# Shaping a minibinder for an IrrE N-terminal-like domain

How does one small protein cover a surface that is oily in some places and charged in others? Nonpolar side chains need shelter from water, while charged ones need water or a partner. This is the problem posed by an IrrE N-terminal-like domain-containing protein from Candidatus Saccharibacteria. Every structure and binding verdict here comes from computation, not experiment.

Target sequence: MSQANSSNQIKNQSPNSPFSNFLADLKSLYPNFRFQPGPRFLFRPPNTIFYEPSNPNDTNNSFQDFALQLLHELGHAVSGHRNFQLSIDRIKIETEAWHAAQTILENHPNLQTKYHLFFNQDFTEAHLDTYRRWLHQKTTCKKCGLTMFQDKNQTWYCPHCDLI

Starting 65-residue binder: MITEEEKEEIMKMSPEEVAEKMKKSKRFAFLVWQLVVAYYLSRKFQPDEKIEELLELLKEYINEQ

Computed backbone of the complex, before any changes:
């Protein structure tokens, strides 16, 4: 059945698209990593990077956003991120991935020039804010509002309400 | 609730001093936890070596409980 997926694949496979060209350049620079299309941007250890294919009908489909998010997942890969113990580690790991993404771009000024890419702290902070909201919800006691503690079994408890 | 004075004290302590004090005081361990959580919930891009050090000390503490 050659339906909507075929349309999206045809557009994303345009040889002159900055999306396709940037992806090809990253594959060339990082041949040990596997880049695959998927429903979301994601790094799967040890070496697989998923990206959202661009959709030309989406008014929010920015090449700058695509490129920075792809660099973010590559940042996880270069940093060697794997399992983590505490929920708070997710924010640390995401912050490290952004730092690595910035370093990758700084180490390849030809990519900056070719694609007009620049690292934007407001963009990276907005992305980190999604994880901060998630962590805030996990760490906030619904009864008293104090900061909850995560134990070695990854269970959350409130030092005030679940006392001791 | 961690005070600014408590935050400043923790940030100046050596990792050995922090680990020792957490062993002696569960309240202090919770203050260190609050400091680290508050840092990661703030709008900061750059990693902080001291905060990462405190997080690793917290992991050791948690695993020994």
């Amino acid at each position: 059945m050659s339906q909507a997926n075929s349309s999206n694949q045809i557009k994303n496979q345009s040889p002159n698209s900055p999306f396709s060209n940037f992806l090809a350049d990253l594959k060339s620079l990082y041949p040990n990593f596997r880049f695959q299309p998927g429903p979301r941007f994601l790094f799967r250890p040890p070496n697989t990077i998923f990206y959202e294919p661009s959709n030309p009908n989406d008014t929010n489909n920015s090449f700058q956003d695509f490129a920075l998010q792809l660099l973010h997942e590559l940042g996880h890969a270069v940093s060697g991120h794997r399992n983590f113990q505490l929920s708070i580690d997710r924010i640390k790991i995401e912050t490290e991935a952004w730092h690595a993404a910035q370093t990758i771009l700084e180490n390849h000024p030809n990519l900056q020039t070719k694609y007009h890419l620049f690292f934007n702290q407001d963009f990276t902070e907005a992305h980190l804010d999604t994880y901060r909201r998630w962590l805030h919800q996990k760490t906030t006691c619904k009864k008293c509002g104090l900061t909850m503690f995560q134990d070695k079994n990854q269970t959350w408890y409130c030092p005030h309400c679940d006392l001791i | 609730m961690i005070t600014e004075e408590e935050k400043e004290e923790i940030m100046k302590m050596s990792p050995e001093e922090v680990a020792e004090k957490m062993k002696k005081s569960k309240r202090f361990a919770f203050l260190v936890w609050q400091l680290v959580v508050a840092y990661y919930l703030s709008r900061k891009f750059q990693p902080d070596e001291k905060i990462e050090e405190l997080l690793e000390l917290l992991k050791e503490y948690i695993n020994e409980q």

The binder's third and fourth helices and their connecting loop face the target. Each variant edits the current lead, initially this starting binder, and replaces it only by scoring above it.

## p.Leu41Phe

What does p.Leu41Phe do in the third helix? It is predicted to impair binding. Leucine lies against target Arg132, Leu135 and His136; phenylalanine trades Arg132 for Ile91, and binder Gln34 loses target Thr147. The rigid ring may shift how the helix sits.

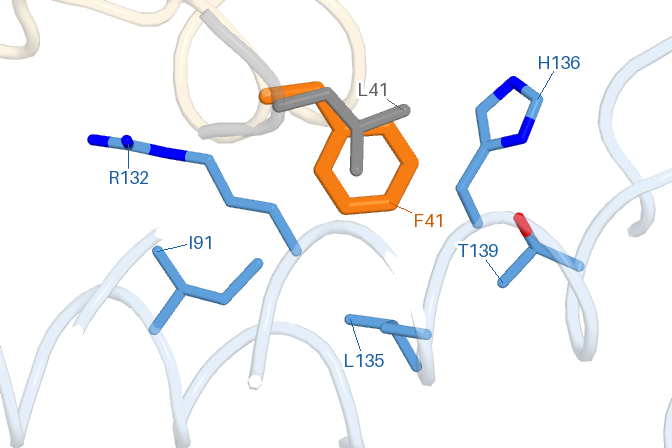
p.Leu41Phe near target Ile91, Arg132, Leu135 and His136, with the old side chain gray, the new one orange and target residues blue. Here and below, any dashes link polar atoms that lie close in one sampled model; the description keeps to bonds found in a majority of the models.

## p.Tyr40Thr and p.Arg43Trp

How does p.Tyr40Thr fare with p.Arg43Trp in the loop? The pair scores level with the lead. Threonine keeps target Ile91 but loses Ile88 and Lys92, while tryptophan gives up a salt bridge to target Asp129 for a backbone hydrogen bond with Arg132. New contacts, including binder Phe45 with target His99, may compensate.

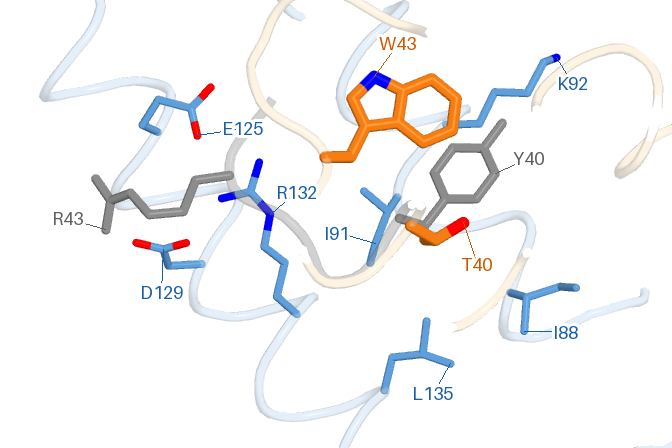
p.Tyr40Thr and p.Arg43Trp with target Ile88, Ile91, Lys92, Asp129 and Arg132.

## p.Ile62Leu

Does swapping isomers with p.Ile62Leu matter in the fourth helix? The variant scores below the lead. Both side chains meet target Leu86, Phe149 and Asp151, but only isoleucine reaches Lys152. With size unchanged, the position of the branch probably matters.

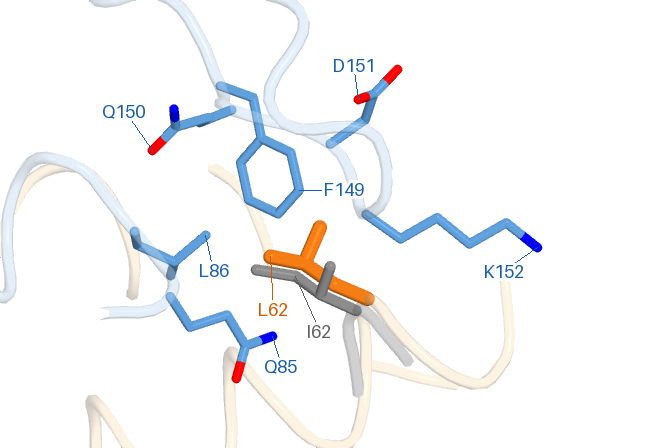
p.Ile62Leu among target Leu86, Phe149, Asp151 and Lys152.

## p.Arg43Val

What follows from p.Arg43Val alone? Predicted binding is essentially unchanged. The salt bridge to target Asp129 disappears, and valine only grazes Glu125 and Arg132. Perhaps water competes well for these charges, leaving the bridge worth little.

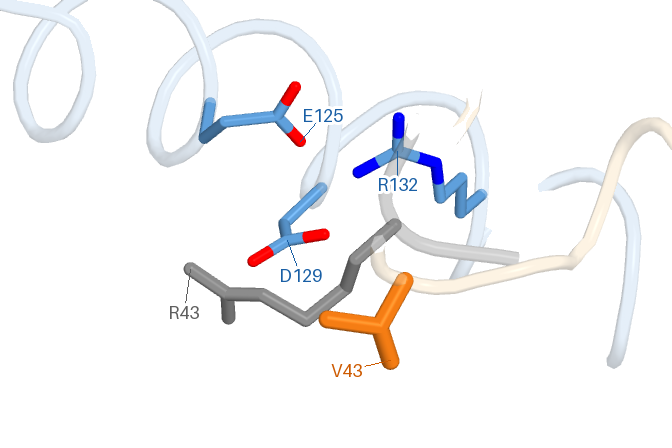
p.Arg43Val beside target Glu125, Asp129 and Arg132.

## p.Lys44Pro

And p.Lys44Pro, next along the loop? It is predicted to improve binding and becomes the current lead. Lysine has no lasting partner, whereas proline rests against target Gln121 and Glu125. Binder Arg43 also gains a salt bridge to target Glu125 and contact with Arg132, suggesting a better-placed loop.

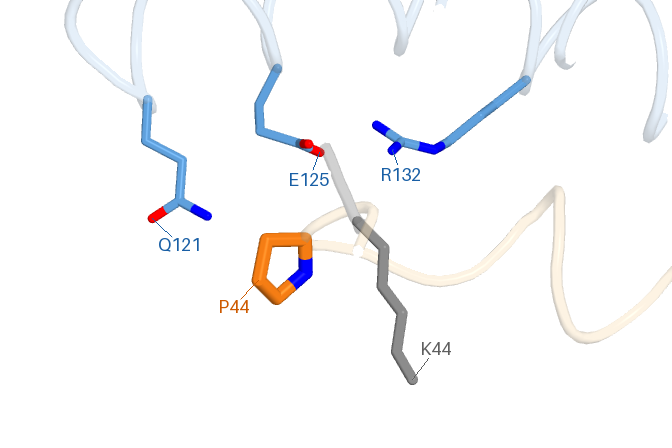
p.Lys44Pro near target Gln121, Glu125 and Arg132.

## p.Pro44Arg

What happens when p.Pro44Arg restores a positive charge there? The variant roughly ties, so proline stays. Arginine replaces proline's contacts with backbone hydrogen bonds to target Glu125 and Arg132. Since it does as well, rigidity cannot be the whole story; engaging the target either way may be what counts.

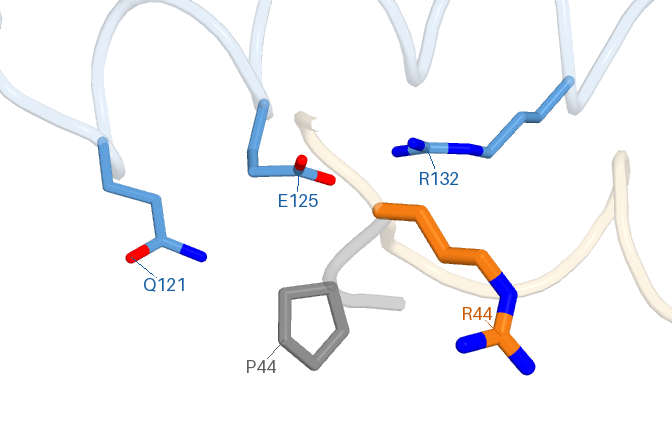
p.Pro44Arg with target Gln121, Glu125 and Arg132.

## p.Met1Trp and p.Trp33Lys

What comes of combining p.Met1Trp at the N-terminus with p.Trp33Lys in the third helix? They score far below the lead, and the binder cannot be placed reliably. Met1 only brushes target Leu146, while Trp33 lies against target Phe149, Gln150 and Trp156. Losing that ring is the likelier cause, though this pair cannot establish it.

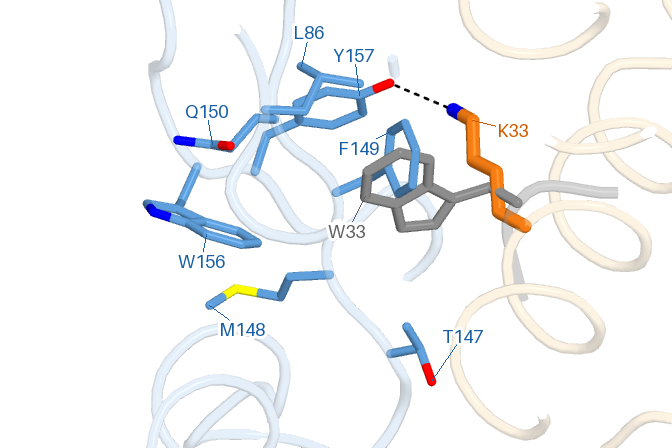
p.Trp33Lys near target Met148, Phe149, Gln150 and Trp156.

## p.Gln34Glu and p.Asn63Phe

How about p.Gln34Glu in the third helix with p.Asn63Phe in the fourth? Together they are predicted to improve binding, and both enter the lead. Glutamate keeps glutamine's contact with target Thr147. Phenylalanine exchanges a hydrogen bond to target Gln85 for contact with Gln85, Leu86 and Lys152, although binder Tyr61 loses target Phe149. Added nonpolar burial is a plausible reason, but neither edit is tested alone.

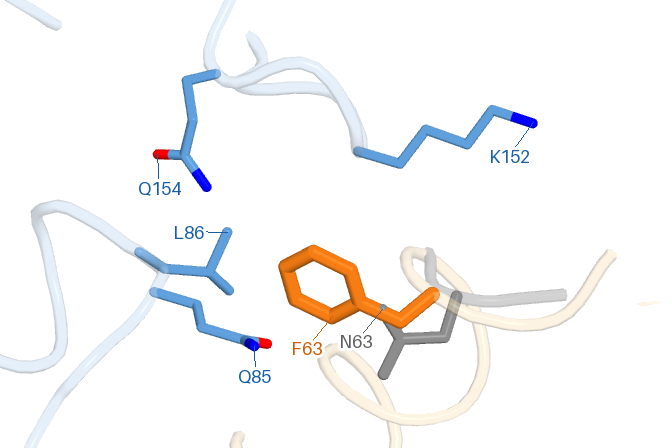
p.Asn63Phe beside target Gln85, Leu86 and Lys152.

## p.Ile62Tyr

Where does p.Ile62Tyr leave the design? It scores far below the lead. Tyrosine keeps target Phe149 but loses Leu86, Asp151 and Lys152. Taken with the leucine result, this suggests a niche that fits isoleucine's compact shape closely.

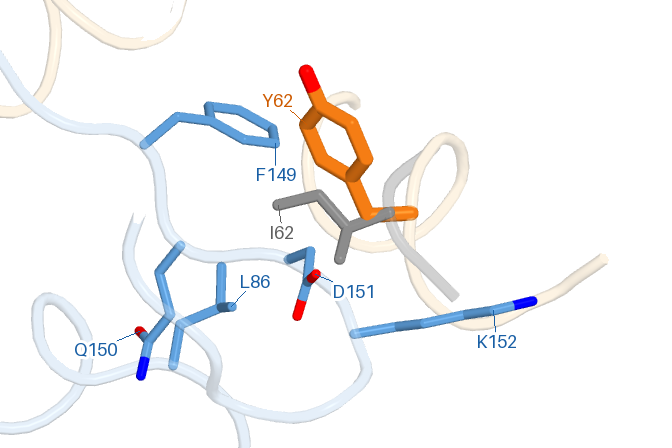
p.Ile62Tyr among target Leu86, Phe149, Asp151 and Lys152.

## p.Trp33Lys

What does p.Trp33Lys do by itself? It is predicted to impair binding severely. Lysine retains the hydrogen bond to the backbone of target Met148 and still meets Phe149, but loses Ile88, Gln150 and Trp156. Binder Phe30, Val37 and Ile62 also shed contacts. The broad indole ring appears to seat its neighbors in a way that a thin, charged chain cannot.

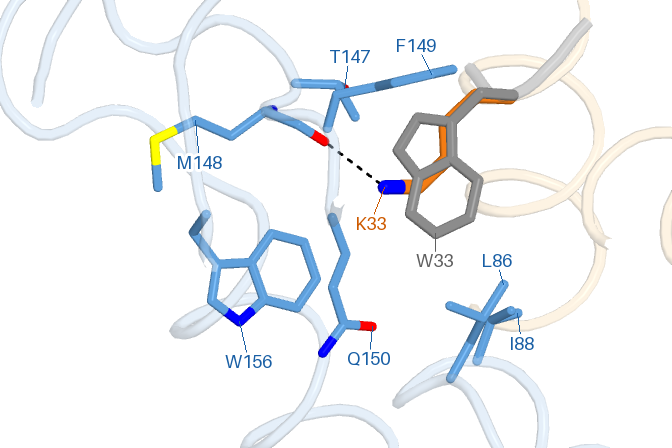
p.Trp33Lys with target Ile88, Met148, Phe149, Gln150 and Trp156.

## p.Phe45Trp

How does the loop respond to p.Phe45Trp? Predicted binding holds steady. Phenylalanine touches target Thr95 and makes a backbone hydrogen bond with Glu125; tryptophan instead meets Trp98, His99 and Leu128. Binder Arg43 and Pro44 lose close contact with target Glu125, possibly offsetting the gain.

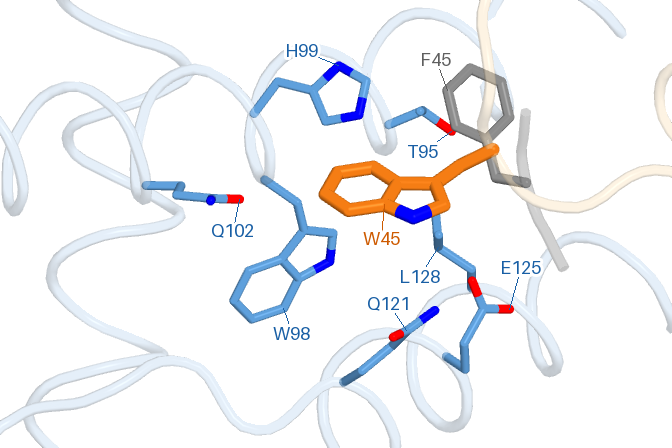
p.Phe45Trp near target Thr95, Trp98, His99, Glu125 and Leu128.

## p.Phe45Leu

And removing the ring with p.Phe45Leu? This too scores about even. Leucine loses target Thr95 and Glu125 and merely skims Gln121, while binder Ser42 and Arg43 also lose contacts. These loop interactions seem to contribute little.

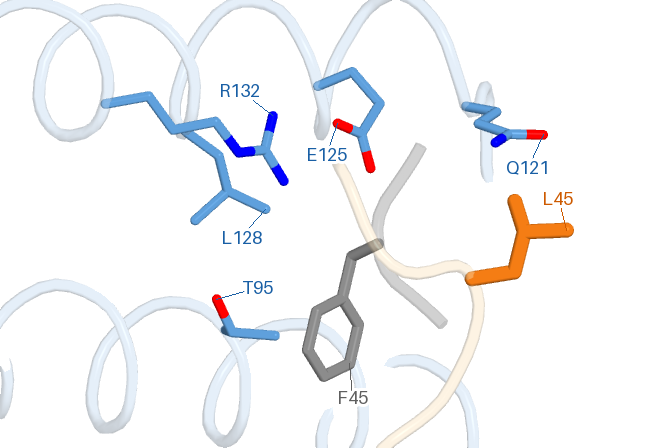
p.Phe45Leu near target Thr95, Gln121 and Glu125.

## p.Phe30Leu and p.Arg43Ser

What if p.Phe30Leu in the third helix accompanies p.Arg43Ser? The predicted effect is negligible. Leucine keeps target Phe149 and Pro159 but loses Tyr157. Serine drops the salt bridges to target Glu125 and Asp129, yet makes a backbone hydrogen bond with Arg132 and removes a positive charge near it. Binder Phe45 finds target Trp98, His99 and Phe119, so the loop may adapt.

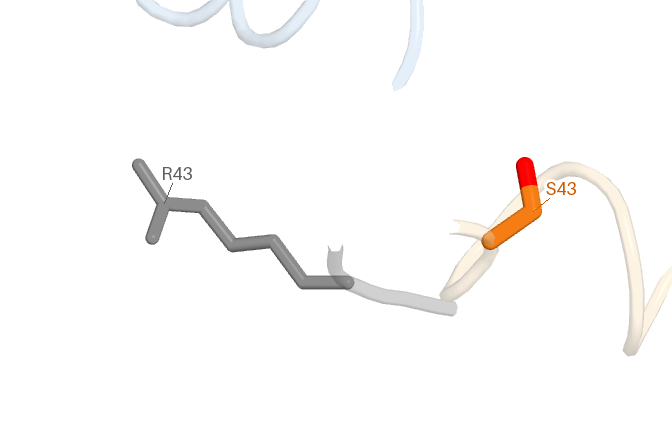
p.Arg43Ser, with the old binder laid onto the new pose and no target residue close enough to draw.

## p.Ser42Tyr and p.Phe63Lys

What is the effect of p.Ser42Tyr in the loop plus p.Phe63Lys? The pair is predicted to impair binding. Tyrosine loses serine's backbone hydrogen bond with target Arg132 and hardly reaches His136. Lysine leaves target Leu86 and only grazes Gln85 and Lys152, a like charge. Either edit could be responsible.

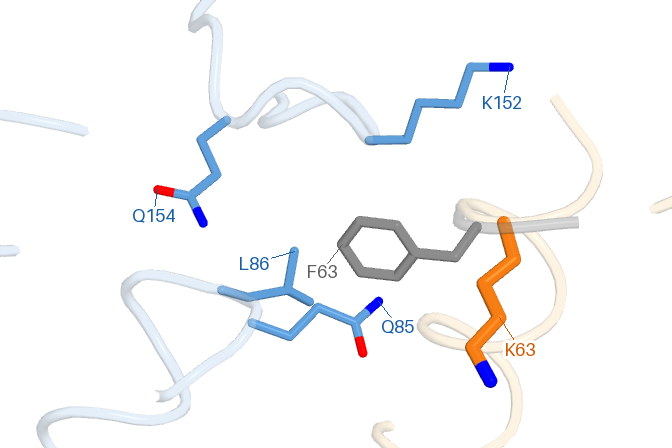
p.Phe63Lys beside target Gln85, Leu86 and Lys152.

## p.Arg43Leu and p.Phe63Trp

How do p.Arg43Leu and p.Phe63Trp work together? They score below the lead. Leucine exchanges the salt bridges to target Glu125 and Asp129 for contact with Thr95 and a backbone hydrogen bond with Arg132. Tryptophan keeps target Gln85 and Lys152 but misses Leu86. Other variants lose Arg43 without penalty, so the missing bridges are unlikely to be the whole explanation.

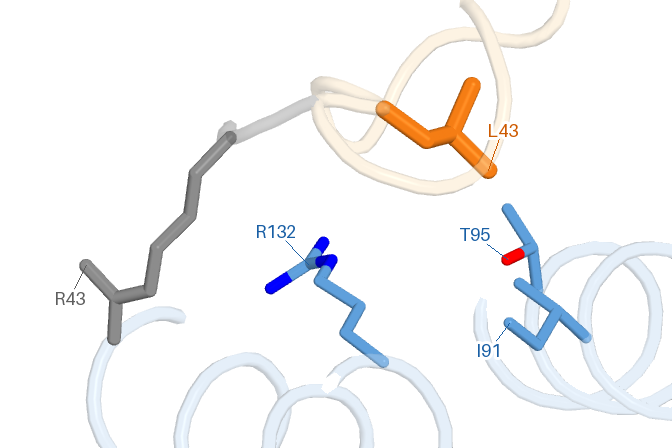
p.Arg43Leu near target Ile91, Thr95 and Arg132, with the old binder laid onto the new pose.

## p.Leu54Ile

What about p.Leu54Ile in the fourth helix? It scores above the current lead and takes its place. Neither side chain makes lasting contact with the target, so any effect is presumably indirect. Binder Glu52 gains a salt bridge to target Lys92, and binder Lys59 settles against target Asp89, while Trp33, Val37 and Ile62 of the binder lose some contacts. These changes do not clearly explain the gain.

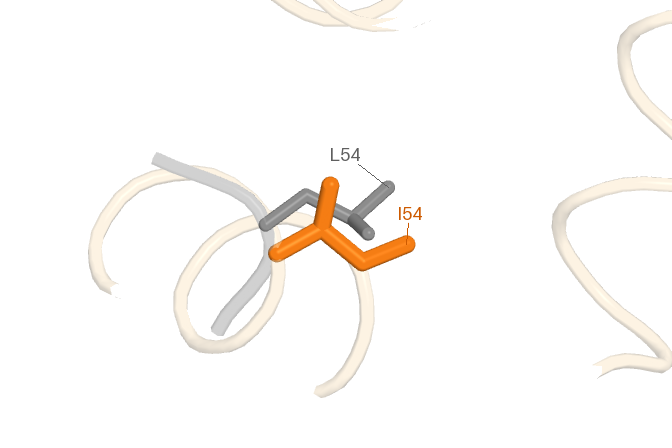
p.Leu54Ile, with no target residue close enough to draw.

## p.Glu52Ile

Does p.Glu52Ile, in the same helix, shift the balance? The variant scores on a par with the lead. Isoleucine loses the salt bridge to target Lys92 but also removes a negative charge near Glu96. Attraction and repulsion may roughly cancel here.

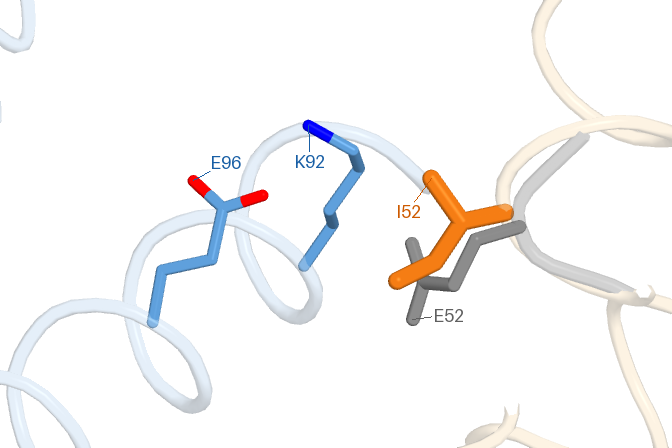
p.Glu52Ile near target Lys92 and Glu96.

## p.Phe63Trp

What does p.Phe63Trp do alone? It leaves predicted binding about the same, and phenylalanine stays. Tryptophan again touches target Gln85 and Lys152 without Leu86, so either ring seems acceptable. The earlier paired loss may reflect p.Arg43Leu or the combination, though the lead has since changed.

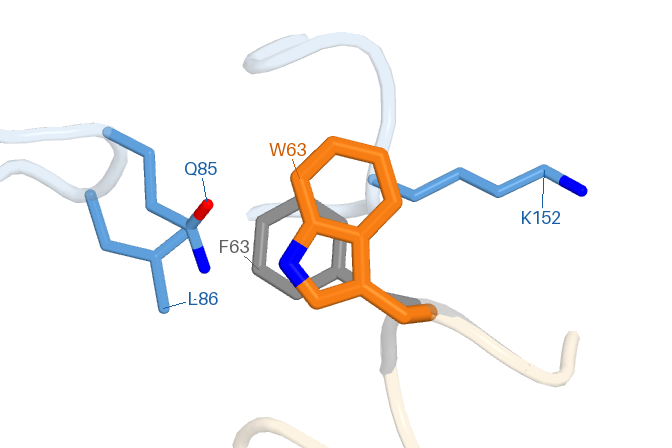
p.Phe63Trp beside target Gln85, Leu86 and Lys152.

## p.Val37Tyr and p.Arg43Ser

How does p.Val37Tyr in the third helix combine with p.Arg43Ser? The variant scores far below the lead, with no dependable bound arrangement. In the lead, valine sits against target Thr139 and arginine bridges to Asp129. Because p.Arg43Ser is tolerated in another pairing, crowding by tyrosine is the stronger suspect, though it is never isolated.

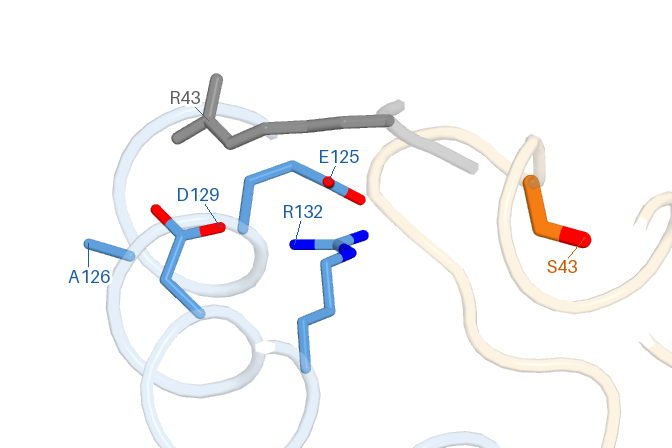
p.Arg43Ser near target Glu125, Asp129 and Arg132, with the variant laid onto the earlier design's pose.

## What this target wants

The best design carries p.Gln34Glu, p.Lys44Pro, p.Leu54Ile and p.Asn63Phe. It scores far above the start, and its interface is predicted with confidence.

Final binder: MITEEEKEEIMKMSPEEVAEKMKKSKRFAFLVWELVVAYYLSRPFQPDEKIEEILELLKEYIFEQ

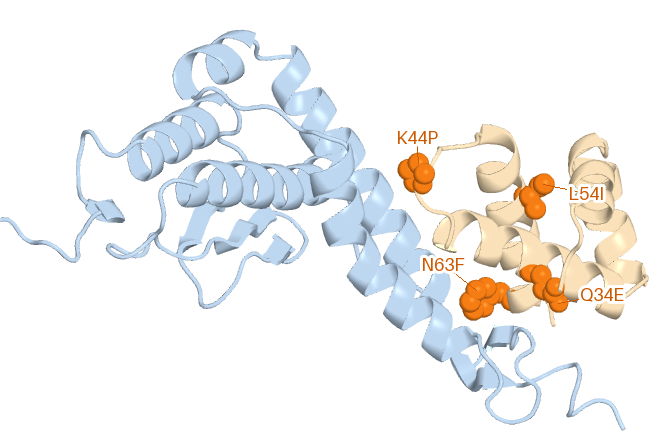
The final complex, with the target pale blue, the binder pale orange and side chains that differ from the start as orange spheres.

The predictions favor a closely fitted nonpolar core. Binder position 33 wants tryptophan's broad ring against target Phe149, Gln150 and Trp156. Position 62 prefers isoleucine beside target Phe149, Asp151 and Lys152, and position 41 prefers leucine to phenylalanine at target Leu135 and His136. A small residue at 37, facing target Thr139, is probably safest.

Around that core, the modelled interface suits an aromatic ring at binder position 63, proline or arginine at 44, and isoleucine at 54. Positions 43, 45 and 52 are more forgiving, and the salt bridges from 43 and 52 appear dispensable. The predictions argue most strongly against lysine at 33, tyrosine at 62 and, less certainly, bulk at 37.